A phenylalanine in a surface loop, next to a leucine and a few residues from a proline, marks the site on a DUF3574 domain-containing protein from bacteria. The binder is a nanobody, numbered sequentially along its chain. Every structure and every effect on binding described here comes from computation, not measurement.

Target: MATRPNAIKATLFFPLFDNDGNPFDQETWRWWQREMKRLDVDFSELGLAGGAWRGQKDRCRWIMTVIREEKLTEIREFLREARTRFGQTVMYLDYHPVFLDLVK

Starting nanobody: EVQLVESGGGLVQPGGSLRLSCTTSTSLFSLDYVGWYRQAPGKQRELVASISRDGSTTYADSMKGRFTISRDNARNTVFLEMNNLTTEDTAVYYCNAISLPGVLDVYTYWGQGTQVTVSS

The two are predicted to dock like this:
């Protein structure tokens, strides 16, 4: 039973297509899958998100994870490389403290 | 493994029309996106049109109004109707599909292409 914040809930988005509408190749997705596995955290995929950012609509994979705060640095480092691999100007990350209670 | 087979290419005069077909070896309901791309000699491959599982469509700006993507779920086939063709539409047209079957899964599939030649 948590009485103080004891975890971080983070939200990530990964595009399915580059800025010209082309799909990423399977090598990029294999790299992405290896990196997601290497982070060794439980991810939830919430579906596909469409949004408008700077007036442009995106089709993105919507990923959520609940992690210890120290994992946030590893996630940022991964997202910096993902920015380059996916040809993006920025990669999205938001997070906030949460009370995690695994009720038996 | 998903197989994509394009058909319907050929030689057509300027101003003419063609319909391309992409037949998939799996249900279209298991594919999150199916799209048409083209590549002319010496050029990079470019998006023509795509359709999502829910039926939403996207078109490259230069194709808007002349090309229509559609599907027949019963036949596992995605179509590209091309009208008012010009010599600049000459290219190999490829079918592409993306499948997202589970958490963090992503699979990309390409067909072998069908040649479209617009020539007088």
């Amino acid at each position: 039973m948590a009485t103080r914040p004891n975890a971080i809930k983070a939200t990530l988005f990964f595009p399915l297509f580059d800025n010209d509408g082309n799909p990423f190749d399977q090598e990029t997705w294999r790299w992405w899958q290896r990196e997601m596995k290497r982070l060794d955290v439980d991810f939830s995929e919430l579906g596909l998100a469409g949004g408008a950012w700077r007036g442009q609509k995106d089709r993105c994979r919507w990923i959520m994870t609940v992690i210890r705060e120290e994992k946030l640095t590893e996630i940022r480092e991964f997202l910096r490389e993902a920015r380059t691999r996916f040809g993006q100007t920025v990669m999205y990350l938001d997070y906030h403290p949460v009370f995690l209670d695994l009720v038996k | 493994e998903v197989q994509l087979v394009e058909s319907g290419g050929g030689l057509v005069q300027p101003g003419g029309s063609l319909r391309l077909s992409c037949t998939t070896s799996t249900s279209l309901f298991s594919l999150d996106y199916v799209g048409w791309y083209r590549q002319a000699p010496g050029k990079q491959r470019e998006l023509v049109a795509s359709i999502s599982r829910d039926g939403s469509t996207t078109y490259a700006d230069s194709m808007k109004g002349r090309f229509t993507i559609s599907r027949d779920n019963a036949r596992n086939t995605v179509f590209l109707e091309m009208n008012n063709l010009t010599t600049e539409d000459t290219a190999v047209y490829y079918c592409n599909a993306i499948s997202l079957p589970g958490v963090l899964d992503v699979y990309t599939y390409w067909g072998q292409g069908t040649q479209v030649t617009v020539s007088s």

The target's loop carries Leu16, Phe17 and Pro23, and leads into a helix bearing Gln26, Trp29, Trp32 and Met36. The nanobody meets the loop with CDR1, framework and CDR3 residues, and CDR3 continues along the helix. Each design is made from the running best, initially the starting sequence, and compared with it.

The first design, I98R, is computed to be strongly unfavorable. Ile98 in the binder's CDR3 rests against the target's Phe17, whereas with arginine the complex cannot be placed reliably. A long, charged side chain probably suits this nonpolar spot poorly, though there are no dependable new contacts to confirm it.

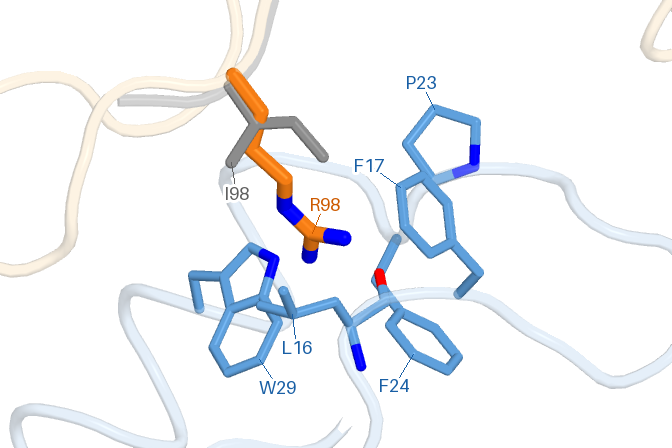
I98R laid onto the earlier pose near target Leu16, Phe17 and Pro23, with the old side chain gray, the new one orange and target residues blue. Dashes in these pictures mark polar contacts in a single prediction; the text goes by what most predictions agree on, which may be fewer bonds.

Together, the CDR3 edits L104M and D105E are computed to be neutral. Met104 keeps leucine's contacts with the target's Trp32, Met36 and Phe43 and adds Ile63, while Glu105 retains the backbone hydrogen bond to target Arg61. Both edits preserve the original chemistry, and the running best stands.

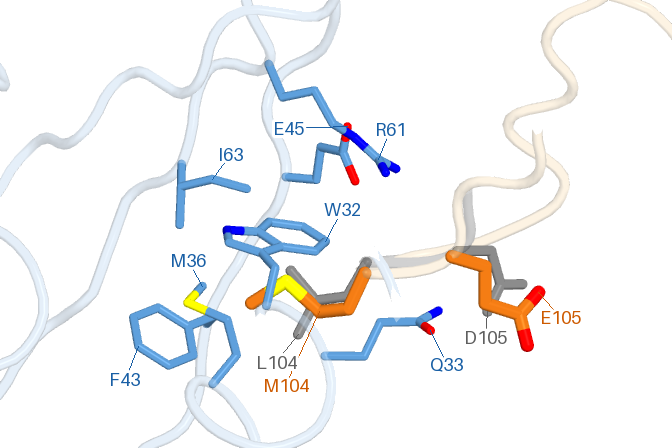
L104M and D105E with target Trp32, Met36, Phe43, Arg61 and Ile63.

N96D, also in CDR3, makes no appreciable computed difference and is not kept. Asn96 lies against the target's Pro23, which aspartate only grazes. Further along CDR3, new contacts with target Arg61 and Phe43 may offset those that binder Leu104 loses with Trp32 and Glu45.

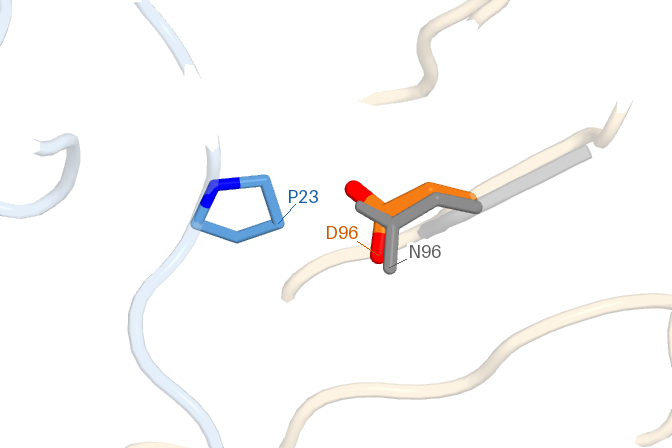
N96D beside target Pro23.

Pairing L100F with Y107M in CDR3 is computed to be highly unfavorable. Phe100 keeps leucine's contacts with target Leu16 and Leu48 and adds Arg61, while position 107 only brushes target Gln26 before and after. Binder Val106 loses target Trp32, but the contacts do not explain so large a drop.

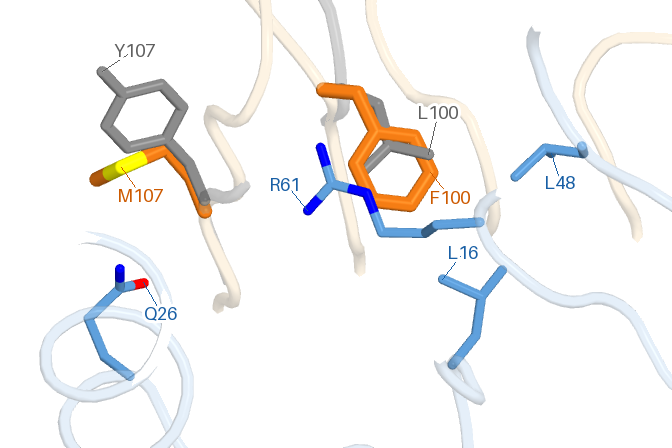
L100F and Y107M with target Leu16, Gln26, Leu48 and Arg61.

Y33R with L104A gives an unfavorable computed result. Tyr33 in CDR1 spans the target's Leu16, Phe17, Leu48 and Arg59, whereas arginine retains only Phe17. Ala104 gives up the contacts with target Trp32, Met36 and Phe43 and the backbone bond to Glu45. Either loss of nonpolar packing could be responsible.

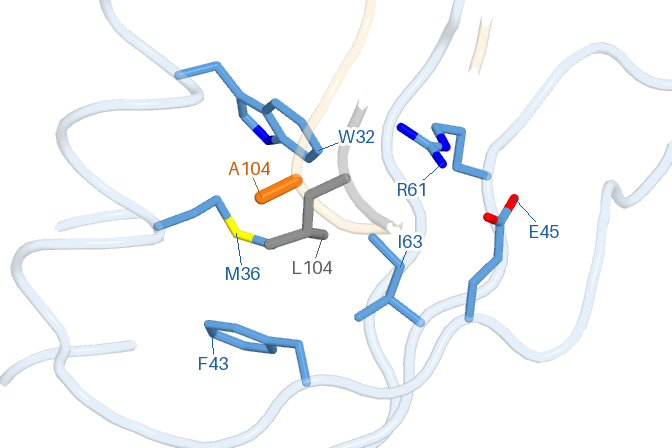
L104A with target Trp32, Met36, Phe43 and Glu45.

The combination of T58D in CDR2 and Y107F is computed to be neutral. Thr58 hardly reaches the target's Arg59, and aspartate forms a salt bridge with target Lys57. Phe107 stays at the margin of target Gln26. An exposed salt bridge often gains little because it competes with water, which may apply here; neither edit is retained.

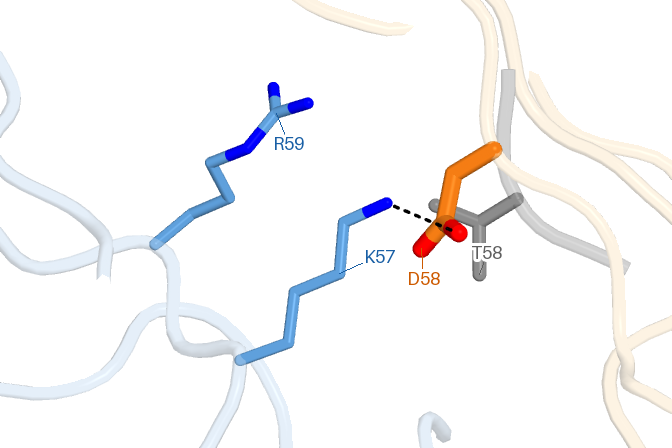
T58D with target Lys57 and Arg59.

L100Y and T108S, both in CDR3, are together computed to be strongly unfavorable. Tyr100 adds target Arg61 to leucine's contacts, and Ser108 keeps threonine's backbone bond to target Gln26. However, binder Tyr33 loses target Leu48, and binder Leu104 loses its bond to Glu45. Both designs with a ring at 100 fare badly, suggesting that its bulk disturbs neighboring residues, though each carries another edit.

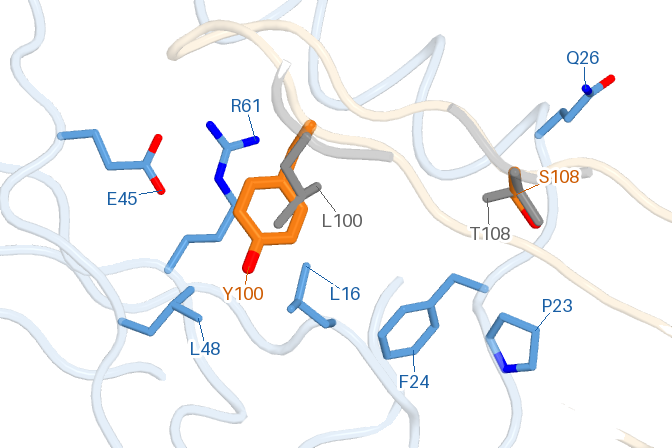
L100Y and T108S with target Leu16, Gln26, Leu48 and Arg61.

For Y33L with T108Q, the computed effect is unfavorable. Leu33 holds only Phe17 of the target patch that tyrosine covers, so nonpolar character alone seems insufficient. Gln108 trades the backbone bond to target Gln26 for contact with Pro23 and a hydrogen bond to the Phe24 backbone. Either edit may contribute.

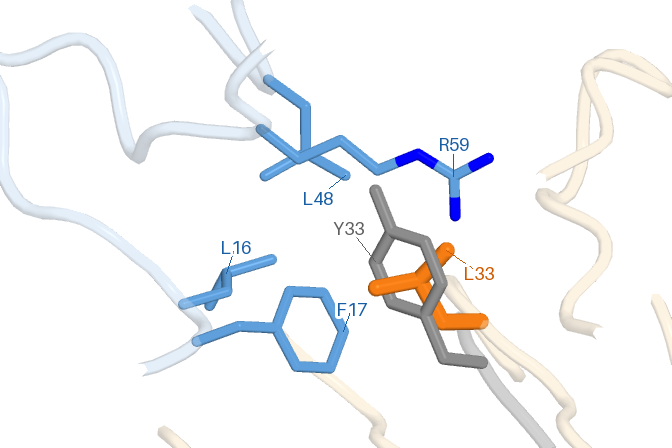
Y33L with target Leu16, Phe17, Leu48 and Arg59.

On its own, D105E is computed to be neutral and is not adopted. The binder's hydrogen bond to target Arg61 comes from the backbone, which plausibly explains why lengthening the side chain matters so little.

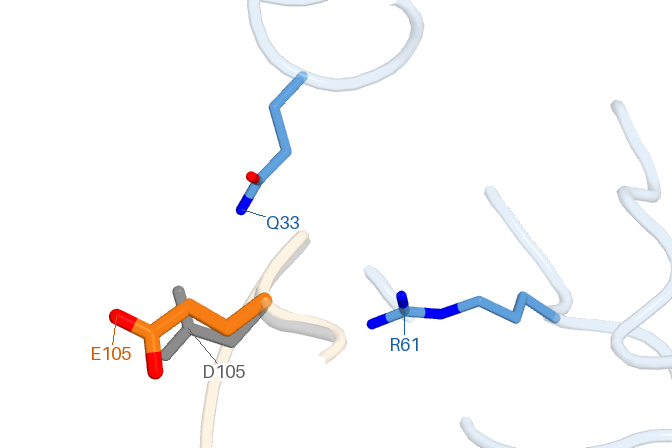
D105E with target Gln33 and Arg61.

Combining Y33R with L100P is computed to be severely unfavorable. Arg33 again meets only target Phe17, and Pro100 has no stable contact where leucine met Leu16 and Leu48. The pose shifts, breaking the hydrogen bonds from binder Tyr37 to target Gly21 and from binder Val106 to target Gln26. Stripping this nonpolar patch from both sides, perhaps with proline reshaping CDR3, likely unseats the nanobody.

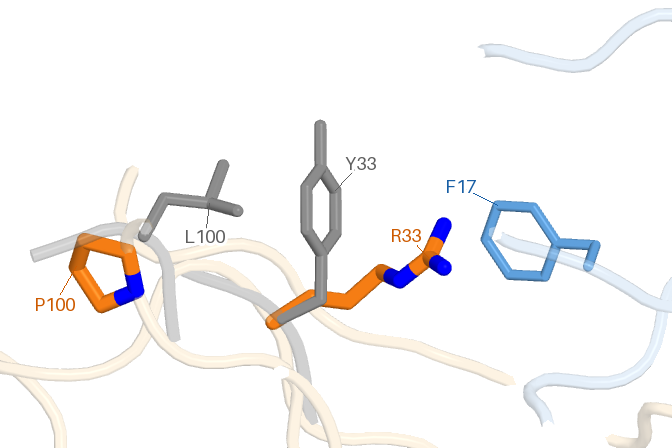
Y33R and L100P near target Phe17, with the old binder laid onto the new pose.

The design carrying I98M and T108F is computed to be unfavorable. Met98 touches target Leu16 as well as Phe17, and Phe108 lies against target Pro23 and Trp29. Yet the backbone bonds from binder positions 106 and 108 to target Gln26 both disappear. The larger side chains may gain their contacts by pushing CDR3 out of place.

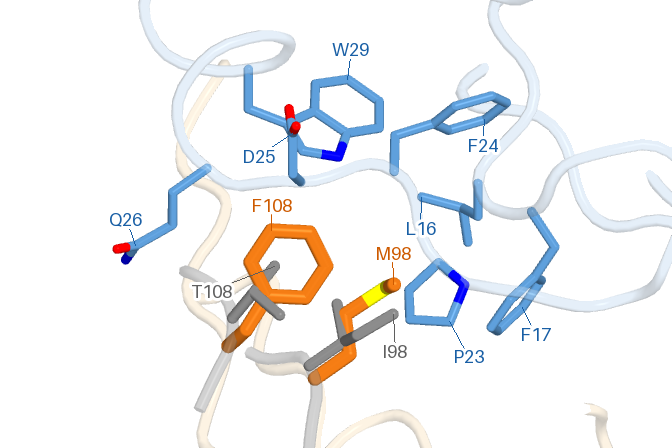
I98M and T108F with target Leu16, Phe17, Pro23, Gln26 and Trp29.

V106Y in CDR3 is computed to be favorable and becomes the running best. Valine contacts the target's Trp29 and Trp32. Tyrosine keeps Trp29 and the backbone bond to Gln26, exchanges Trp32 for Leu16, and hydrogen-bonds to the backbone of target Phe24. The gain probably comes from a ring long enough to bridge helix and loop, tipped with a hydroxyl that finds a partner.

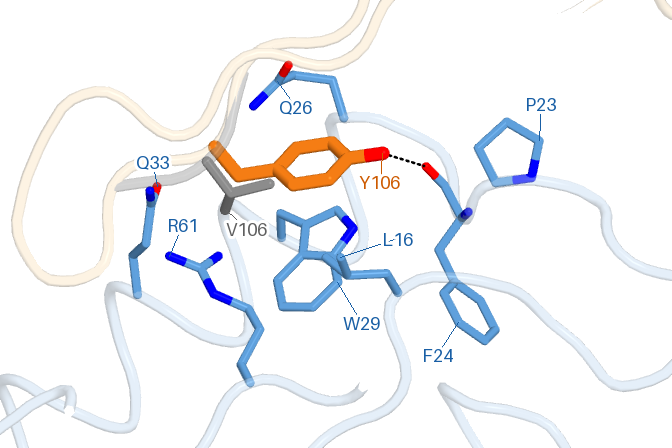
V106Y with target Leu16, Phe24, Gln26 and Trp29.

Y33F is computed to be neutral, so Tyr33 stays. In the running best, tyrosine covers target Leu16, Phe17 and Leu48; phenylalanine covers these and Arg59 too. The ring appears to do the work, with little need for the hydroxyl.

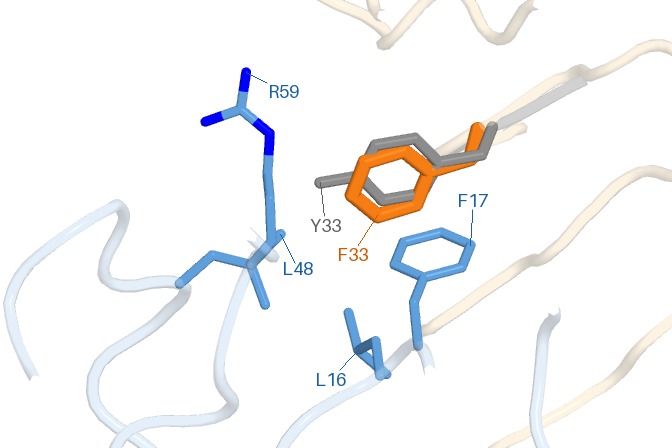
Y33F with target Leu16, Phe17, Leu48 and Arg59.

Y33F together with T108L yields a favorable computed result, and both edits join Tyr106 in the running best. Phe33 makes the same contacts as in the preceding design. Leu108 preserves the backbone bond to target Gln26, which glutamine and phenylalanine lost, and adds packing against target Pro23 and Asp25. Since Y33F alone is neutral, leucine is the likely source of the gain, although it may depend on the pairing.

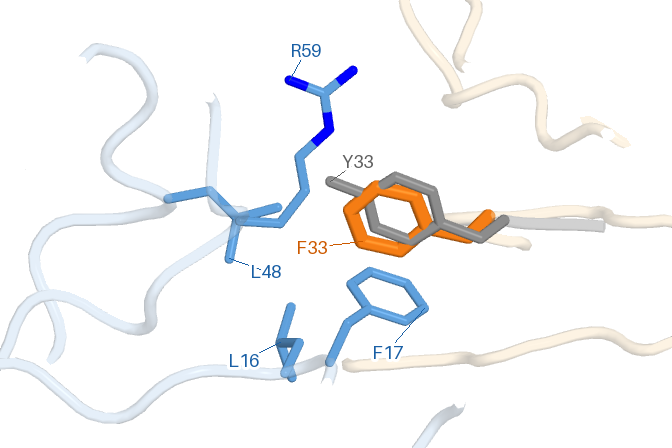
Y33F with target Leu16, Phe17, Leu48 and Arg59.

F33Y with S52I in CDR2 is computed to be unfavorable. Ser52 has no lasting contact with the target, and isoleucine merely skims its Arg59. The restored Tyr33 keeps only target Phe17, and the binder's framework Leu47 leaves target Gly21. Tyrosine covers the patch well in other designs, so Ile52 may be displacing it.

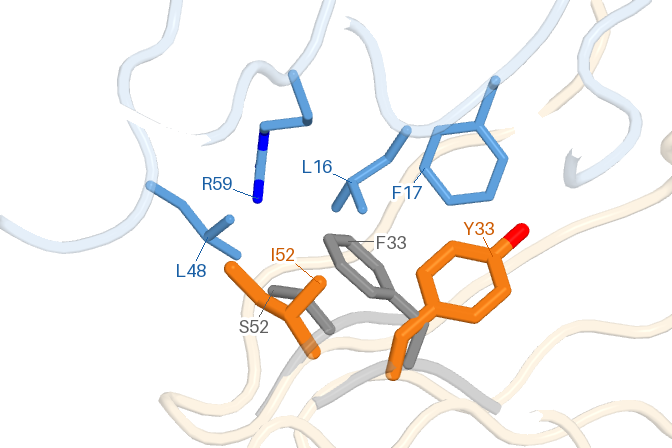
F33Y and S52I with target Leu16, Phe17, Leu48 and Arg59.

F33Y with I98L has a strongly unfavorable computed effect. Tyr33 retains all of phenylalanine's contacts, Leu98 adds target Leu16 to Phe17, and binder Tyr106 gains a hydrogen bond to target Trp29. These contacts do not account for the decline. The earlier equivalence of tyrosine and phenylalanine casts suspicion on position 98, where isoleucine's branching close to the backbone may matter.

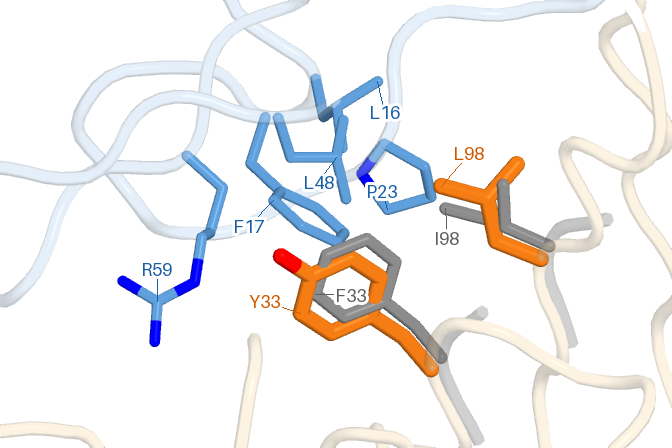
F33Y and I98L with target Leu16, Phe17, Leu48 and Arg59.

L104E is computed to be unfavorable. Leu104 sits against the target's Trp32 and Met36, with backbone bonds to Gln33 and Glu45. Glutamate loses Trp32 and the Glu45 bond, and binder Tyr106 loses its bond to target Phe24. A carboxylate is probably ill suited to nonpolar surroundings with an acidic neighbor.

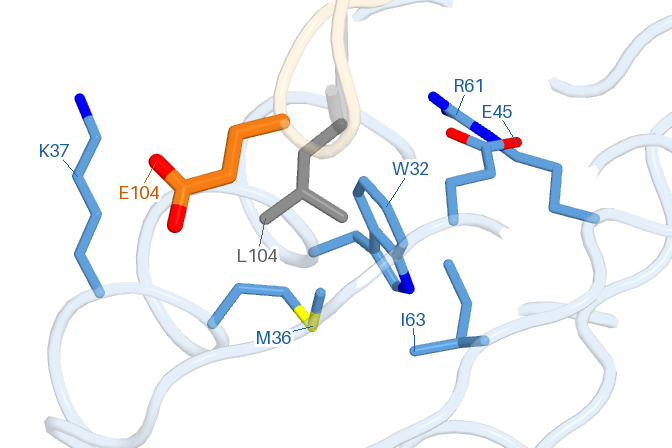
L104E with target Trp32, Met36 and Glu45.

Y107F alone is computed to be neutral and leaves the running best unchanged. Either ring makes only glancing contact with target Gln26, so the hydroxyl seems to have little to do at the interface.

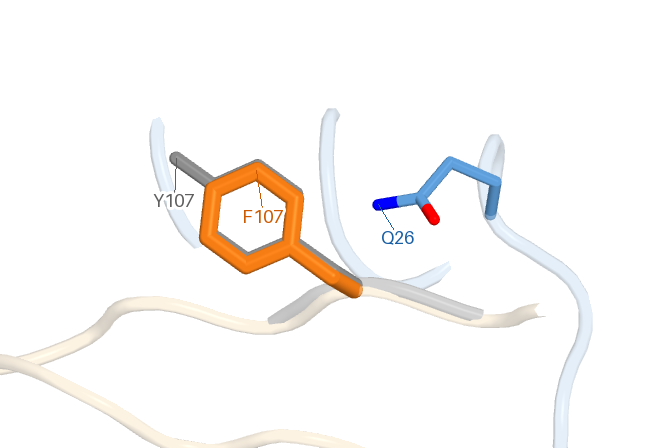
Y107F beside target Gln26.

The best design overall carries Y33F, V106Y and T108L. It is computed to be far more favorable than the start, and its interface is predicted with confidence.

Final nanobody: EVQLVESGGGLVQPGGSLRLSCTTSTSLFSLDFVGWYRQAPGKQRELVASISRDGSTTYADSMKGRFTISRDNARNTVFLEMNNLTTEDTAVYYCNAISLPGVLDYYLYWGQGTQVTVSS

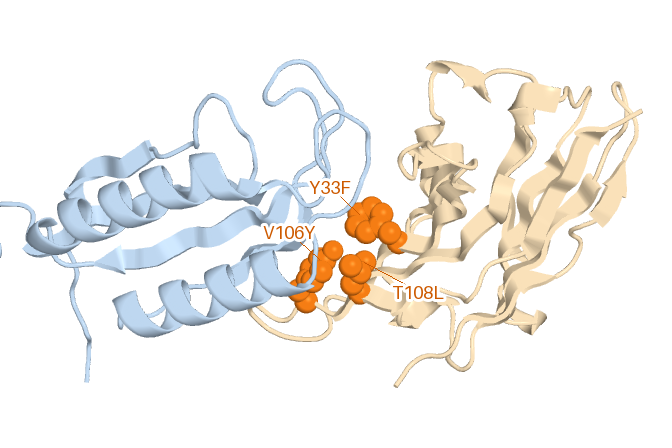
The whole final complex, with the target pale blue, the binder pale orange and the side chains that differ from the start as orange spheres.

The predictions favor a binder that covers the target's Leu16, Phe17 and Leu48 with an aromatic ring at 33, isoleucine at 98 and leucine at 100. Against target Trp32 and Met36, they favor a sizable nonpolar residue at 104, either leucine or methionine. Tyrosine at 106 links target Leu16, Phe24 and Trp29, and leucine at 108 appears to add packing on Pro23 without sacrificing the backbone bond to Gln26. Framework Tyr37, Leu47 and Trp110 meet the target's loop around Gly21 and Pro23 but remain untested. Binder position 105 accepts either acidic residue, and 107 accepts tyrosine or phenylalanine.

The predictions argue most directly against arginine at 98 and glutamate at 104. On the weaker evidence of paired edits, they also discourage other replacements for Ile98, aromatic residues or proline at 100, loss of the ring at 33, alanine at 104 and isoleucine at 52. Added contacts alone are a poor guide: the favored edits extend nonpolar packing while preserving the backbone hydrogen bonds that tie CDR3 to the target.